# Fitting a helical minibinder to the surface of ThiS

One face of ThiS, a bacterial thiamine biosynthesis protein, offers a hydrophobic patch built from short strands and the loops beside them. A phenylalanine sits among alanines, valines and a leucine, with charged side chains around the rim. An 88-residue minibinder covers this surface with its second and third helices and the loop between them.

The target sequence: MDFRFSRPYKTQVISIRLNGEWQKISETTHLAQLISELRVDIQKVAVAKNLEVVLRSELGNTRMQDGDEIEIFHAVGGG

The starting binder: DREFERVVRIARNLLEELLERVEREPDADPRLIVMVKAAIVLLEEIKEDQEMSEDELIDFFYDVLDRYLGKELRDEFLRKFDEELGEQ

Modelled complex:
């Protein structure tokens, strides 16, 4: 058995464009996980993927693909 | 019965009006359309949680208008918002 054949795919990192900036994330990261890593209040944001709004209830079940454009719209928090 | 809920209703109604006007344009900007839709969704979800203050909601509405609209449309909807709030 060829040693190289045991790992034919290692596409574990994808590139997404988050609010205009390219970032690398795991291909298995759900959108809710991405938002939680940004340390924003998930209850004060709305999210769009590729120009389509993603409901808050769907964030945990929404996966991303290489090249996806993610936009996060947030309420301005008081100071 | 709360002032917060009144502000939410006014903001949502104005964003829905804005959405209709933007969608009617033959060369409407898809990014502007999705931003307005996202703002409407956020207002629906904020109302359920009620963890946002009235001032934060007003700032959110101003931020949406200021960041994504041209001056004329922004000024129009700012005036409508202030008028609906009863601030004359």
């Amino acid at each position: 058995m060829d040693f190289r054949f045991s790992r034919p795919y290692k596409t574990q990192v994808i590139s997404i464009r988050l609010n205009g900036e390219w970032q690398k994330i795991s291909e298995t990261t759900h959108l809710a996980q991405l938002i939680s890593e940004l340390r924003v209040d998930i209850q004060k944001v709305a999210v769009a993927k590729n120009l389509e709004v993603v409901l808050r209830s769907e964030l945990g079940n929404t996966r991303m693909q290489d090249g996806d454009e993610i936009e996060i719209f947030h309420a301005v928090g008081g100071g | 019965d709360r002032e917060f809920e009144r502000v939410v209703r006014i903001a949502r109604n104005l964003l829905e009006e804005l959405l209709e006007r933007v969608e009617r344009e033959p060369d409407a900007d898809p990014r502007l359309i999705v931003m307005v839709k996202a703002a409407i969704v956020l207002l629906e979800e904020i109302k359920e949680d009620q963890e946002m203050s009235e001032d934060e909601l007003i700032d959110f509405f101003y931020d949406v208008l200021d960041r994504y609209l041209g001056k004329e449309l922004r000024d129009e909807f700012l005036r409508k918002f202030d008028e609906e709030l009863g601030e004359q």

Every structure and binding outcome here is a computational prediction, and none comes from an experiment.

At the start, the binder's helix 2 lays V34, M35, A38, V41 and L42 across the patch, while its R31 pairs with target E71 and its E45 and D49 pair with target R56. Helix 3 covers the target from F73 to V76. Each trial edits the best design so far, called the baseline, and every edit is to the binder.

## Charged partners and the central patch

Does R31H+E45K strengthen the binder's hold on the target? No, predicted binding gets weaker. In the baseline, binder R31 forms a salt bridge with target E71, while binder E45 forms one with target R56 and hydrogen bonds to its backbone. The edited binder cannot be placed reliably. Histidine is usually uncharged and lysine would put a positive charge near arginine, so either edit could be responsible.

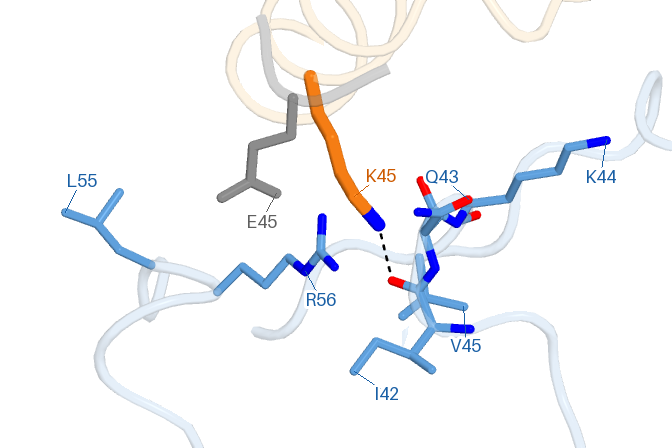
E45K, with the old side chain in gray, the new one in orange, and target residues including K44, V45 and R56 in blue. Here and below, any dashes link polar atoms that lie close in one sampled model; the description keeps to bonds found in a majority of the models.

Does F60L make this a better binder? No, it is predicted to be about the same. On helix 3, binder F60 rests against target H74 and A75, whereas leucine meets F73 and H74. Binder E45 loses its hydrogen bond to target R56, but binder E51 gains a salt bridge there. A smaller hydrophobic side chain seems adequate at position 60, though the baseline keeps phenylalanine.

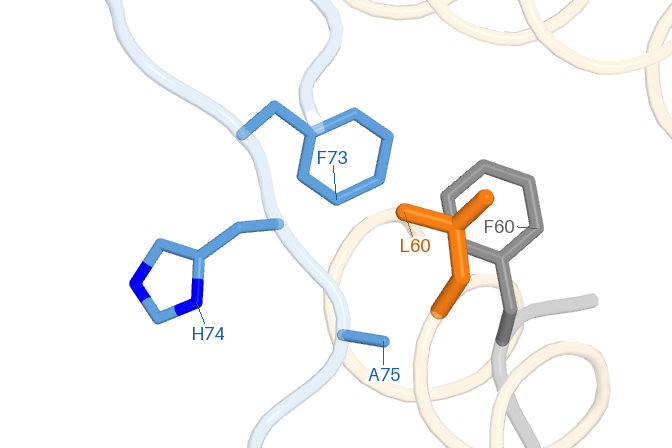
F60L beside target F73, H74 and A75.

Is A38W an upgrade? No, the prediction is a large downgrade. Binder A38 sits in the middle of helix 2, directly against target F73, and with tryptophan there no trustworthy arrangement of the complex emerges. The likely reason is space: a methyl group lets the helix lie close to the target, where a double ring has little room.

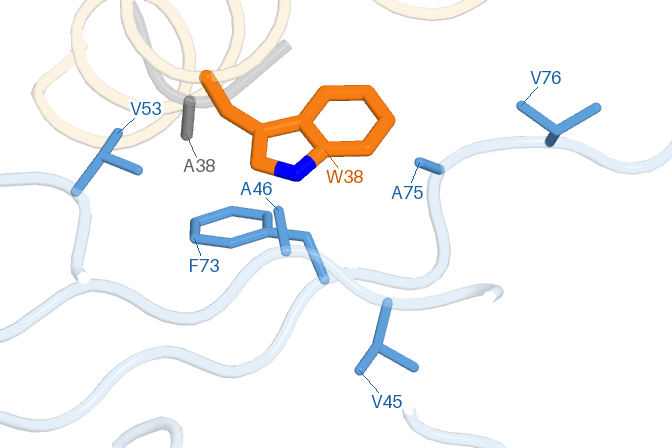
A38W among target residues including A46, V53 and F73.

## Helix 2 beside target V53

Does K37R tighten the binder's hold? Yes, predicted binding is much stronger, and this becomes the baseline. Lysine and arginine both only graze target V53, so the local contact does not explain the gain. The changes lie nearby: binder M35 and A38 now reach target A46, and M35 also meets target E71. Meanwhile, binder R31 loses its salt bridge, A38 leaves target F73, and F60 leaves target H74. Helix 2 may be settling a little differently.

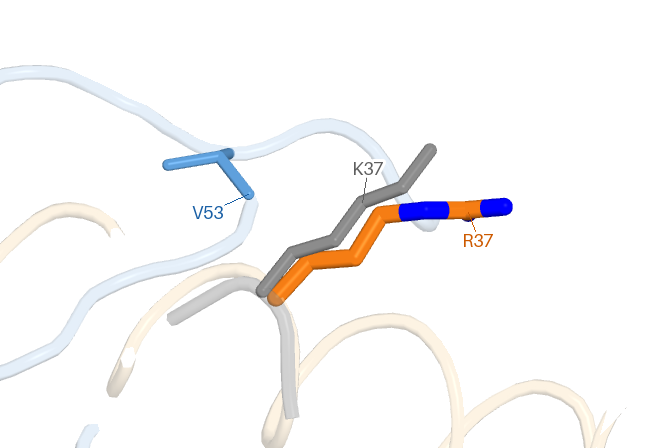
K37R next to target V53.

Does R37K+A38V make a better binder? No, a far worse one in the prediction. Binder R37 brushes target V53 and binder A38 nestles against target A46 and V53, but after the edits the binder has no dependable placement. Restoring lysine undoes the previous gain, so valine cannot take all the blame. Still, the starting design docks with lysine, which suggests that even a modest branched side chain crowds position 38.

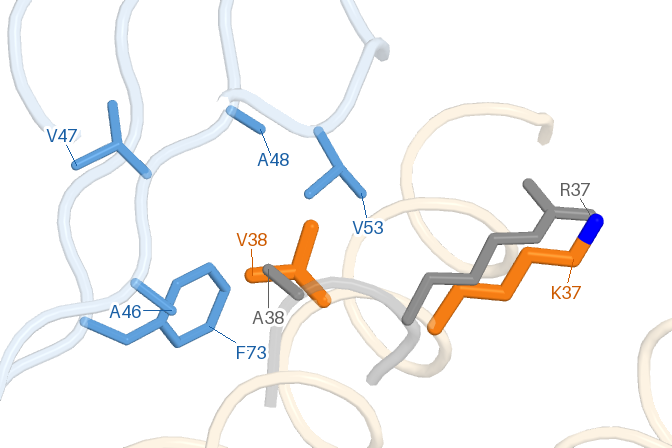
R37K+A38V with target A46, V47, A48, V53 and F73.

## Around the binder's three helices

Is Q50R+F60W an upgrade? No, it is a steep predicted downgrade. Binder position 50, in the loop, makes no lasting target contact as either residue. Binder F60 lies against target F73 and A75, but tryptophan keeps neither contact and the binder shifts. Its R31 regains target E71, while its P30, V34 and M35 lose target L51, A48 and A46, respectively. The larger ring is a plausible cause, although it is not tested alone.

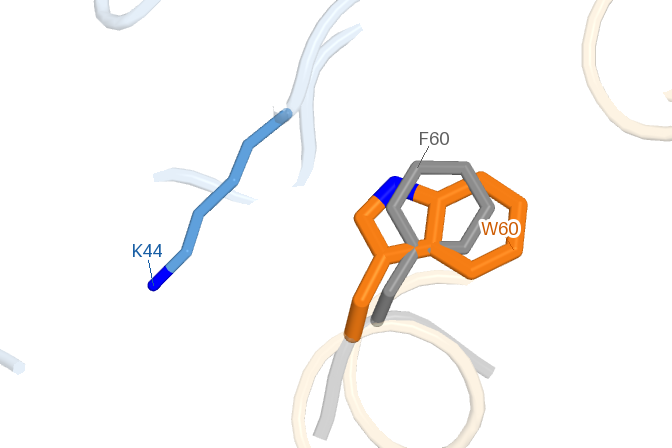
F60W near target K44, with the old binder laid onto the new pose.

Does R24A strengthen the hold on ThiS? No, modelled binding weakens. Binder position 24 is on helix 1, and neither arginine nor alanine stays in touch with the target. Even so, binder L42 loses its packing against target R56, and binder R67 loses a salt bridge to target E71. The effect appears indirect, and the contacts do not show how it arises.

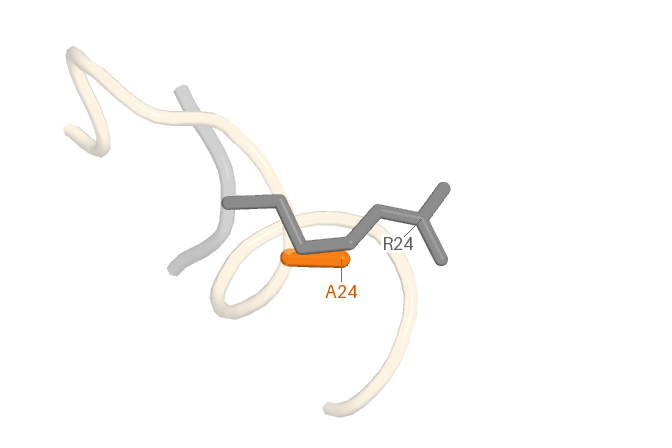
R24A, with no target residue close enough to be drawn.

Does V34A improve the binder? No, the predicted result is much the same, so valine stays. Binder V34, early in helix 2, touches target A48, L51 and E52, while alanine reaches only L51. Giving up that packing costs little, which suggests that this position does not need to fill all the available space.

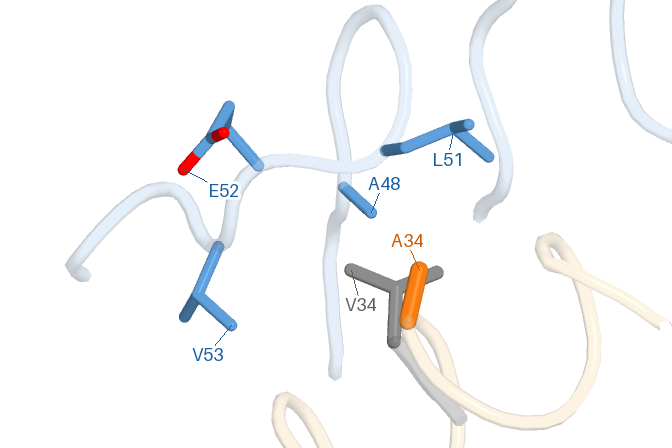
V34A facing target A48, L51, E52 and V53.

## Target F73 and the stretch around V45

Is V64F an upgrade? Yes, a large predicted upgrade, and it joins K37R in the baseline. Binder V64 on helix 3 already touches target F73, and phenylalanine keeps the same partner. An aromatic ring probably covers that partner more fully than a short valine can. One turn along the helix, binder Y68 also gains packing against target E71.

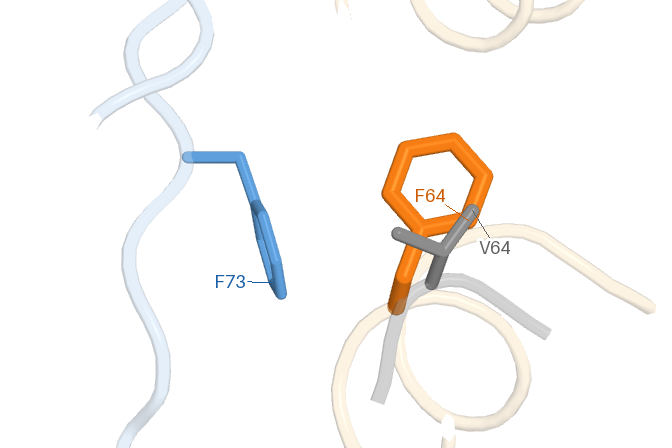
V64F beside target F73.

Does L42H+E51P strengthen the binder's grip? Yes, computed binding strengthens, and both edits carry forward. Binder L42 leans on target V45, A46 and R56, whereas histidine sits against K44 and V45 and hydrogen bonds to the V45 backbone. In the binder's loop, proline touches target Q43 just as glutamate does. The gain comes even though binder E45 loses its salt bridge to target R56. Histidine may help by satisfying a polar backbone group, and proline by stiffening the loop, but the trial cannot separate them.

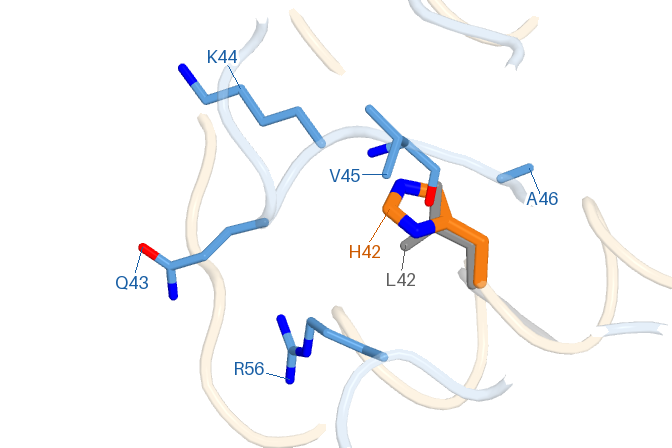
L42H with target Q43, K44, V45, A46 and R56.

## The rim at target R56, L51 and K44

Does E45W+Y68H make this a better binder? No, it is predicted to be a much worse one. In the baseline, binder E45 lies against target R56, with hydrogen bonds involving the backbone of each. Binder Y68 hydrogen bonds to target E71 and presses against E71 and F73. With both replaced, the binder's position is too uncertain to read contacts from. Tryptophan cannot accept hydrogen bonds as glutamate does, and histidine is shorter than tyrosine, so either could disrupt the fit.

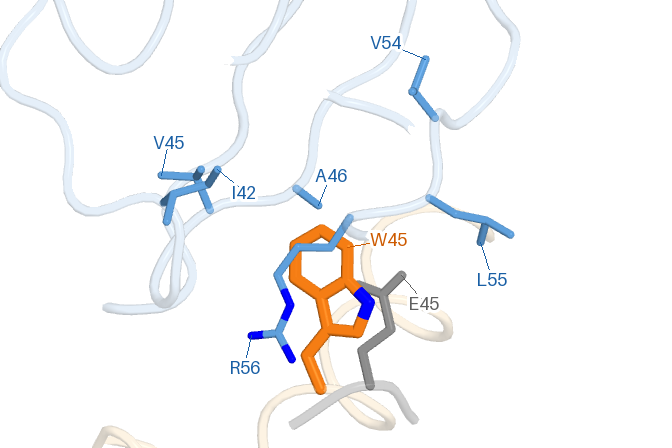
E45W near target residues including V45, L55 and R56.

Is V34Y an upgrade? No, a predicted downgrade. Tyrosine keeps valine's contacts with target L51 and E52 but loses A48. Binder R31 also gives up its salt bridge to target E71, present in this baseline, and binder A38 parts from target A46. Since alanine is tolerated at position 34, the likely problem is bulk that nudges helix 2 out of place.

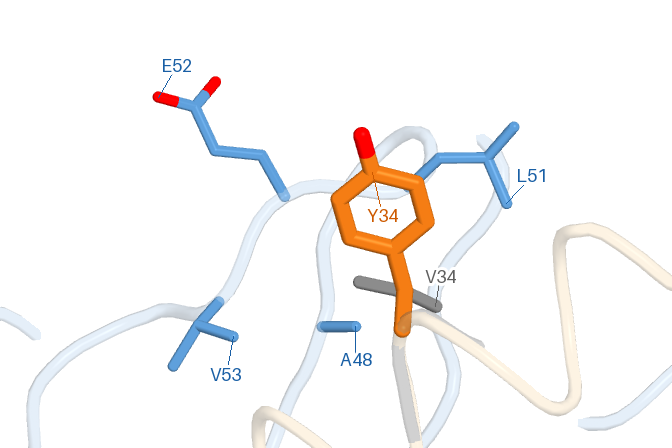
V34Y facing target A48, L51, E52 and V53.

Does E45I+E56W give the binder a firmer hold? No, predicted binding is far weaker. Isoleucine at binder position 45 hardly reaches target R56, and the hydrogen bonds disappear. On helix 3, binder E56 trades its salt bridge with target K44 for tryptophan packing against K44 and G78. Binder F60 gains target A75, but binder A38, P51 and D63 lose target A46, Q43 and A75, respectively. Hydrophobic surface seems a poor substitute for these polar pairings, though the share due to each edit is unknown.

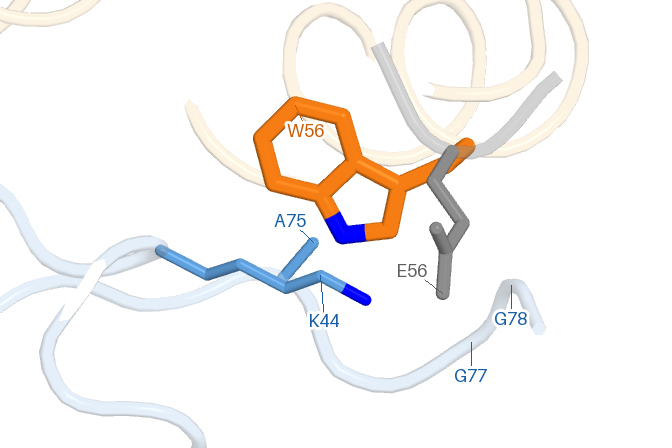
E56W with target K44, A75, G77 and G78.

## Target E71, the tail and a return to V53

Does R31F make a better binder? No, the prediction hardly moves, and arginine stays. Phenylalanine replaces the salt bridge to target E71 with packing against L51 and E71. Binder D63 gains a hydrogen bond to the backbone of target G77, while binder M35 and A38 lose touch with target A46. The gains and losses may simply balance.

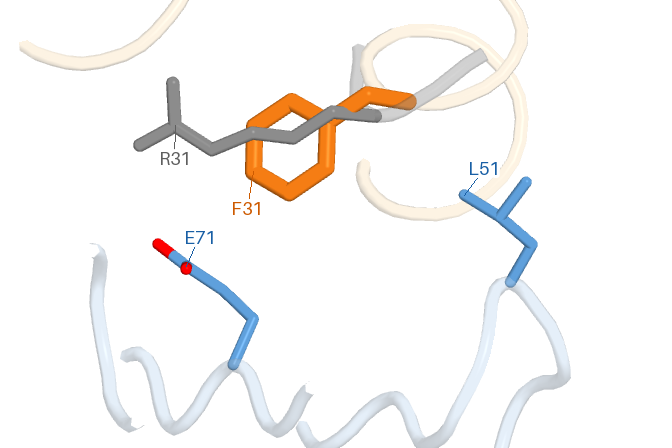
R31F beside target L51 and E71.

Is D63Q an upgrade? No, more of a sidegrade in the prediction, and it is not kept. Binder D63 on helix 3 touches target F73 and A75 and hydrogen bonds to the backbone of V76. Glutamine preserves all of this and adds packing against target V76. The negative charge therefore looks unnecessary here.

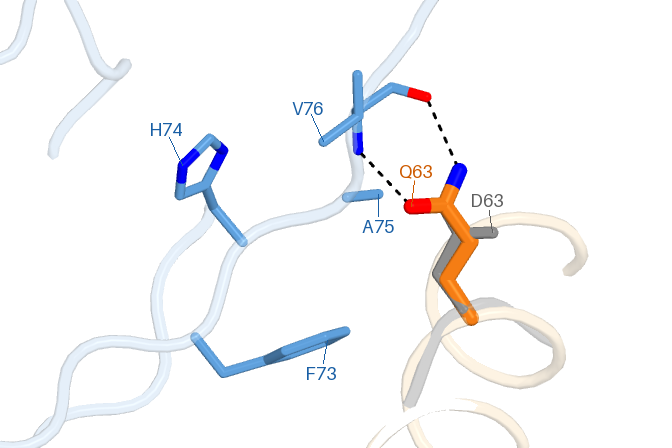
D63Q alongside target F73, H74, A75 and V76.

Does Y68F strengthen the hold on the target? No, modelled binding stays roughly where it is, and the baseline keeps tyrosine. Removing the hydroxyl from binder Y68 ends its hydrogen bond and packing with target E71, while the ring remains on target F73. Binder R31 and A38 lose target E71 and A46, respectively, and binder D63 gains a hydrogen bond to the target's G77 backbone. The hydroxyl appears dispensable.

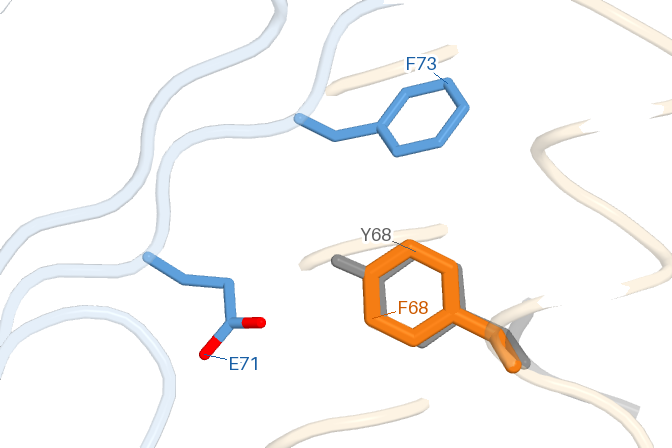
Y68F with target E71 and F73.

Does R37K improve this binder? No, it is predicted to be essentially no different, so arginine remains. Either side chain just skims target V53, and binder A38 loses its contact with target A46. The contacts do not explain why the reverse edit matters so much in the starting design. Perhaps the edits adopted since then steady the interface enough to make this choice less important.

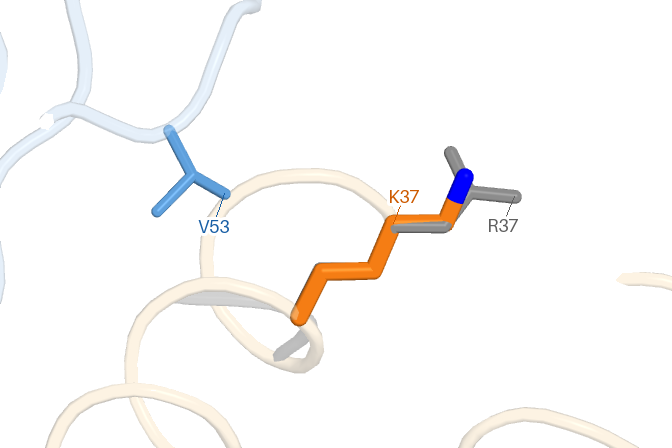
R37K next to target V53.

Is D63L an upgrade? No, a predicted sidegrade, and aspartate stays. Leucine at binder position 63 keeps the contact with target A75 but loses the packing against F73 and the hydrogen bond to the V76 backbone. Together with D63Q, this suggests that neither the charge nor the hydrogen bond is essential.

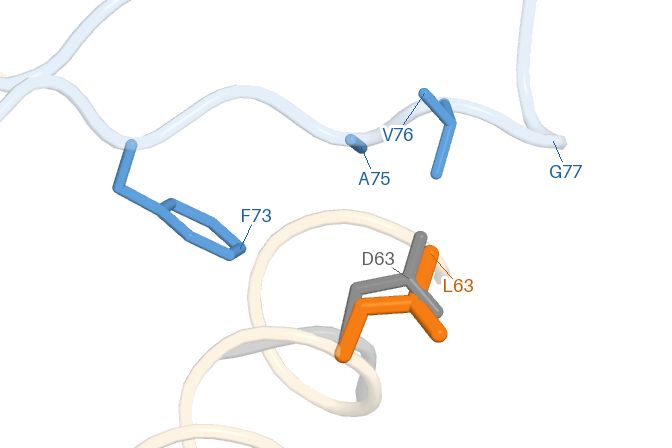
D63L alongside target F73, A75, V76 and G77.

## The whole interface

The best design carries K37R+L42H+E51P+V64F. It is predicted to bind far better than the start, and its interface is modelled with confidence.

Its sequence: DREFERVVRIARNLLEELLERVEREPDADPRLIVMVRAAIVHLEEIKEDQPMSEDELIDFFYDFLDRYLGKELRDEFLRKFDEELGEQ

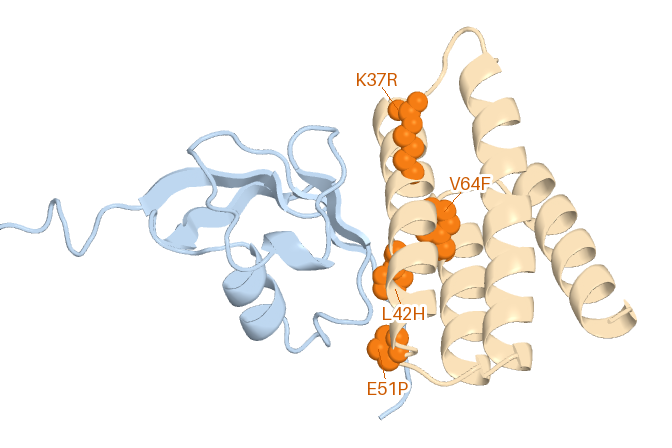
The final complex, with the target in pale blue, the binder in pale orange, and the side chains that differ from the start as orange spheres.

The predictions favor a binder that surrounds target F73 with hydrophobic side chains from helix 3. Phenylalanine at binder position 64 is the clearest gain, flanked by phenylalanine or leucine at 60 and tyrosine or phenylalanine at 68. Along helix 2, they favor a close fit over target A46, A48, L51 and V53, with valine or alanine at 34 and alanine at 38, alongside the unedited M35 and V41. Arginine at 37 helps greatly in one setting and makes little difference in another.

At the rim, the predictions favor keeping binder E45 and D49 against target R56, and binder E56 against target K44, although the glutamates change only in paired edits and D49 is untested. Histidine at 42, reaching the target's V45 backbone, is favored together with proline at 51. Binder positions 31 and 63 accept both polar and hydrophobic side chains.

The main thing to avoid is extra bulk at binder positions 34 and 38, and possibly tryptophan at 60. Positive or hydrophobic replacements for binder E45 also look risky, since every design carrying one is predicted to bind worse.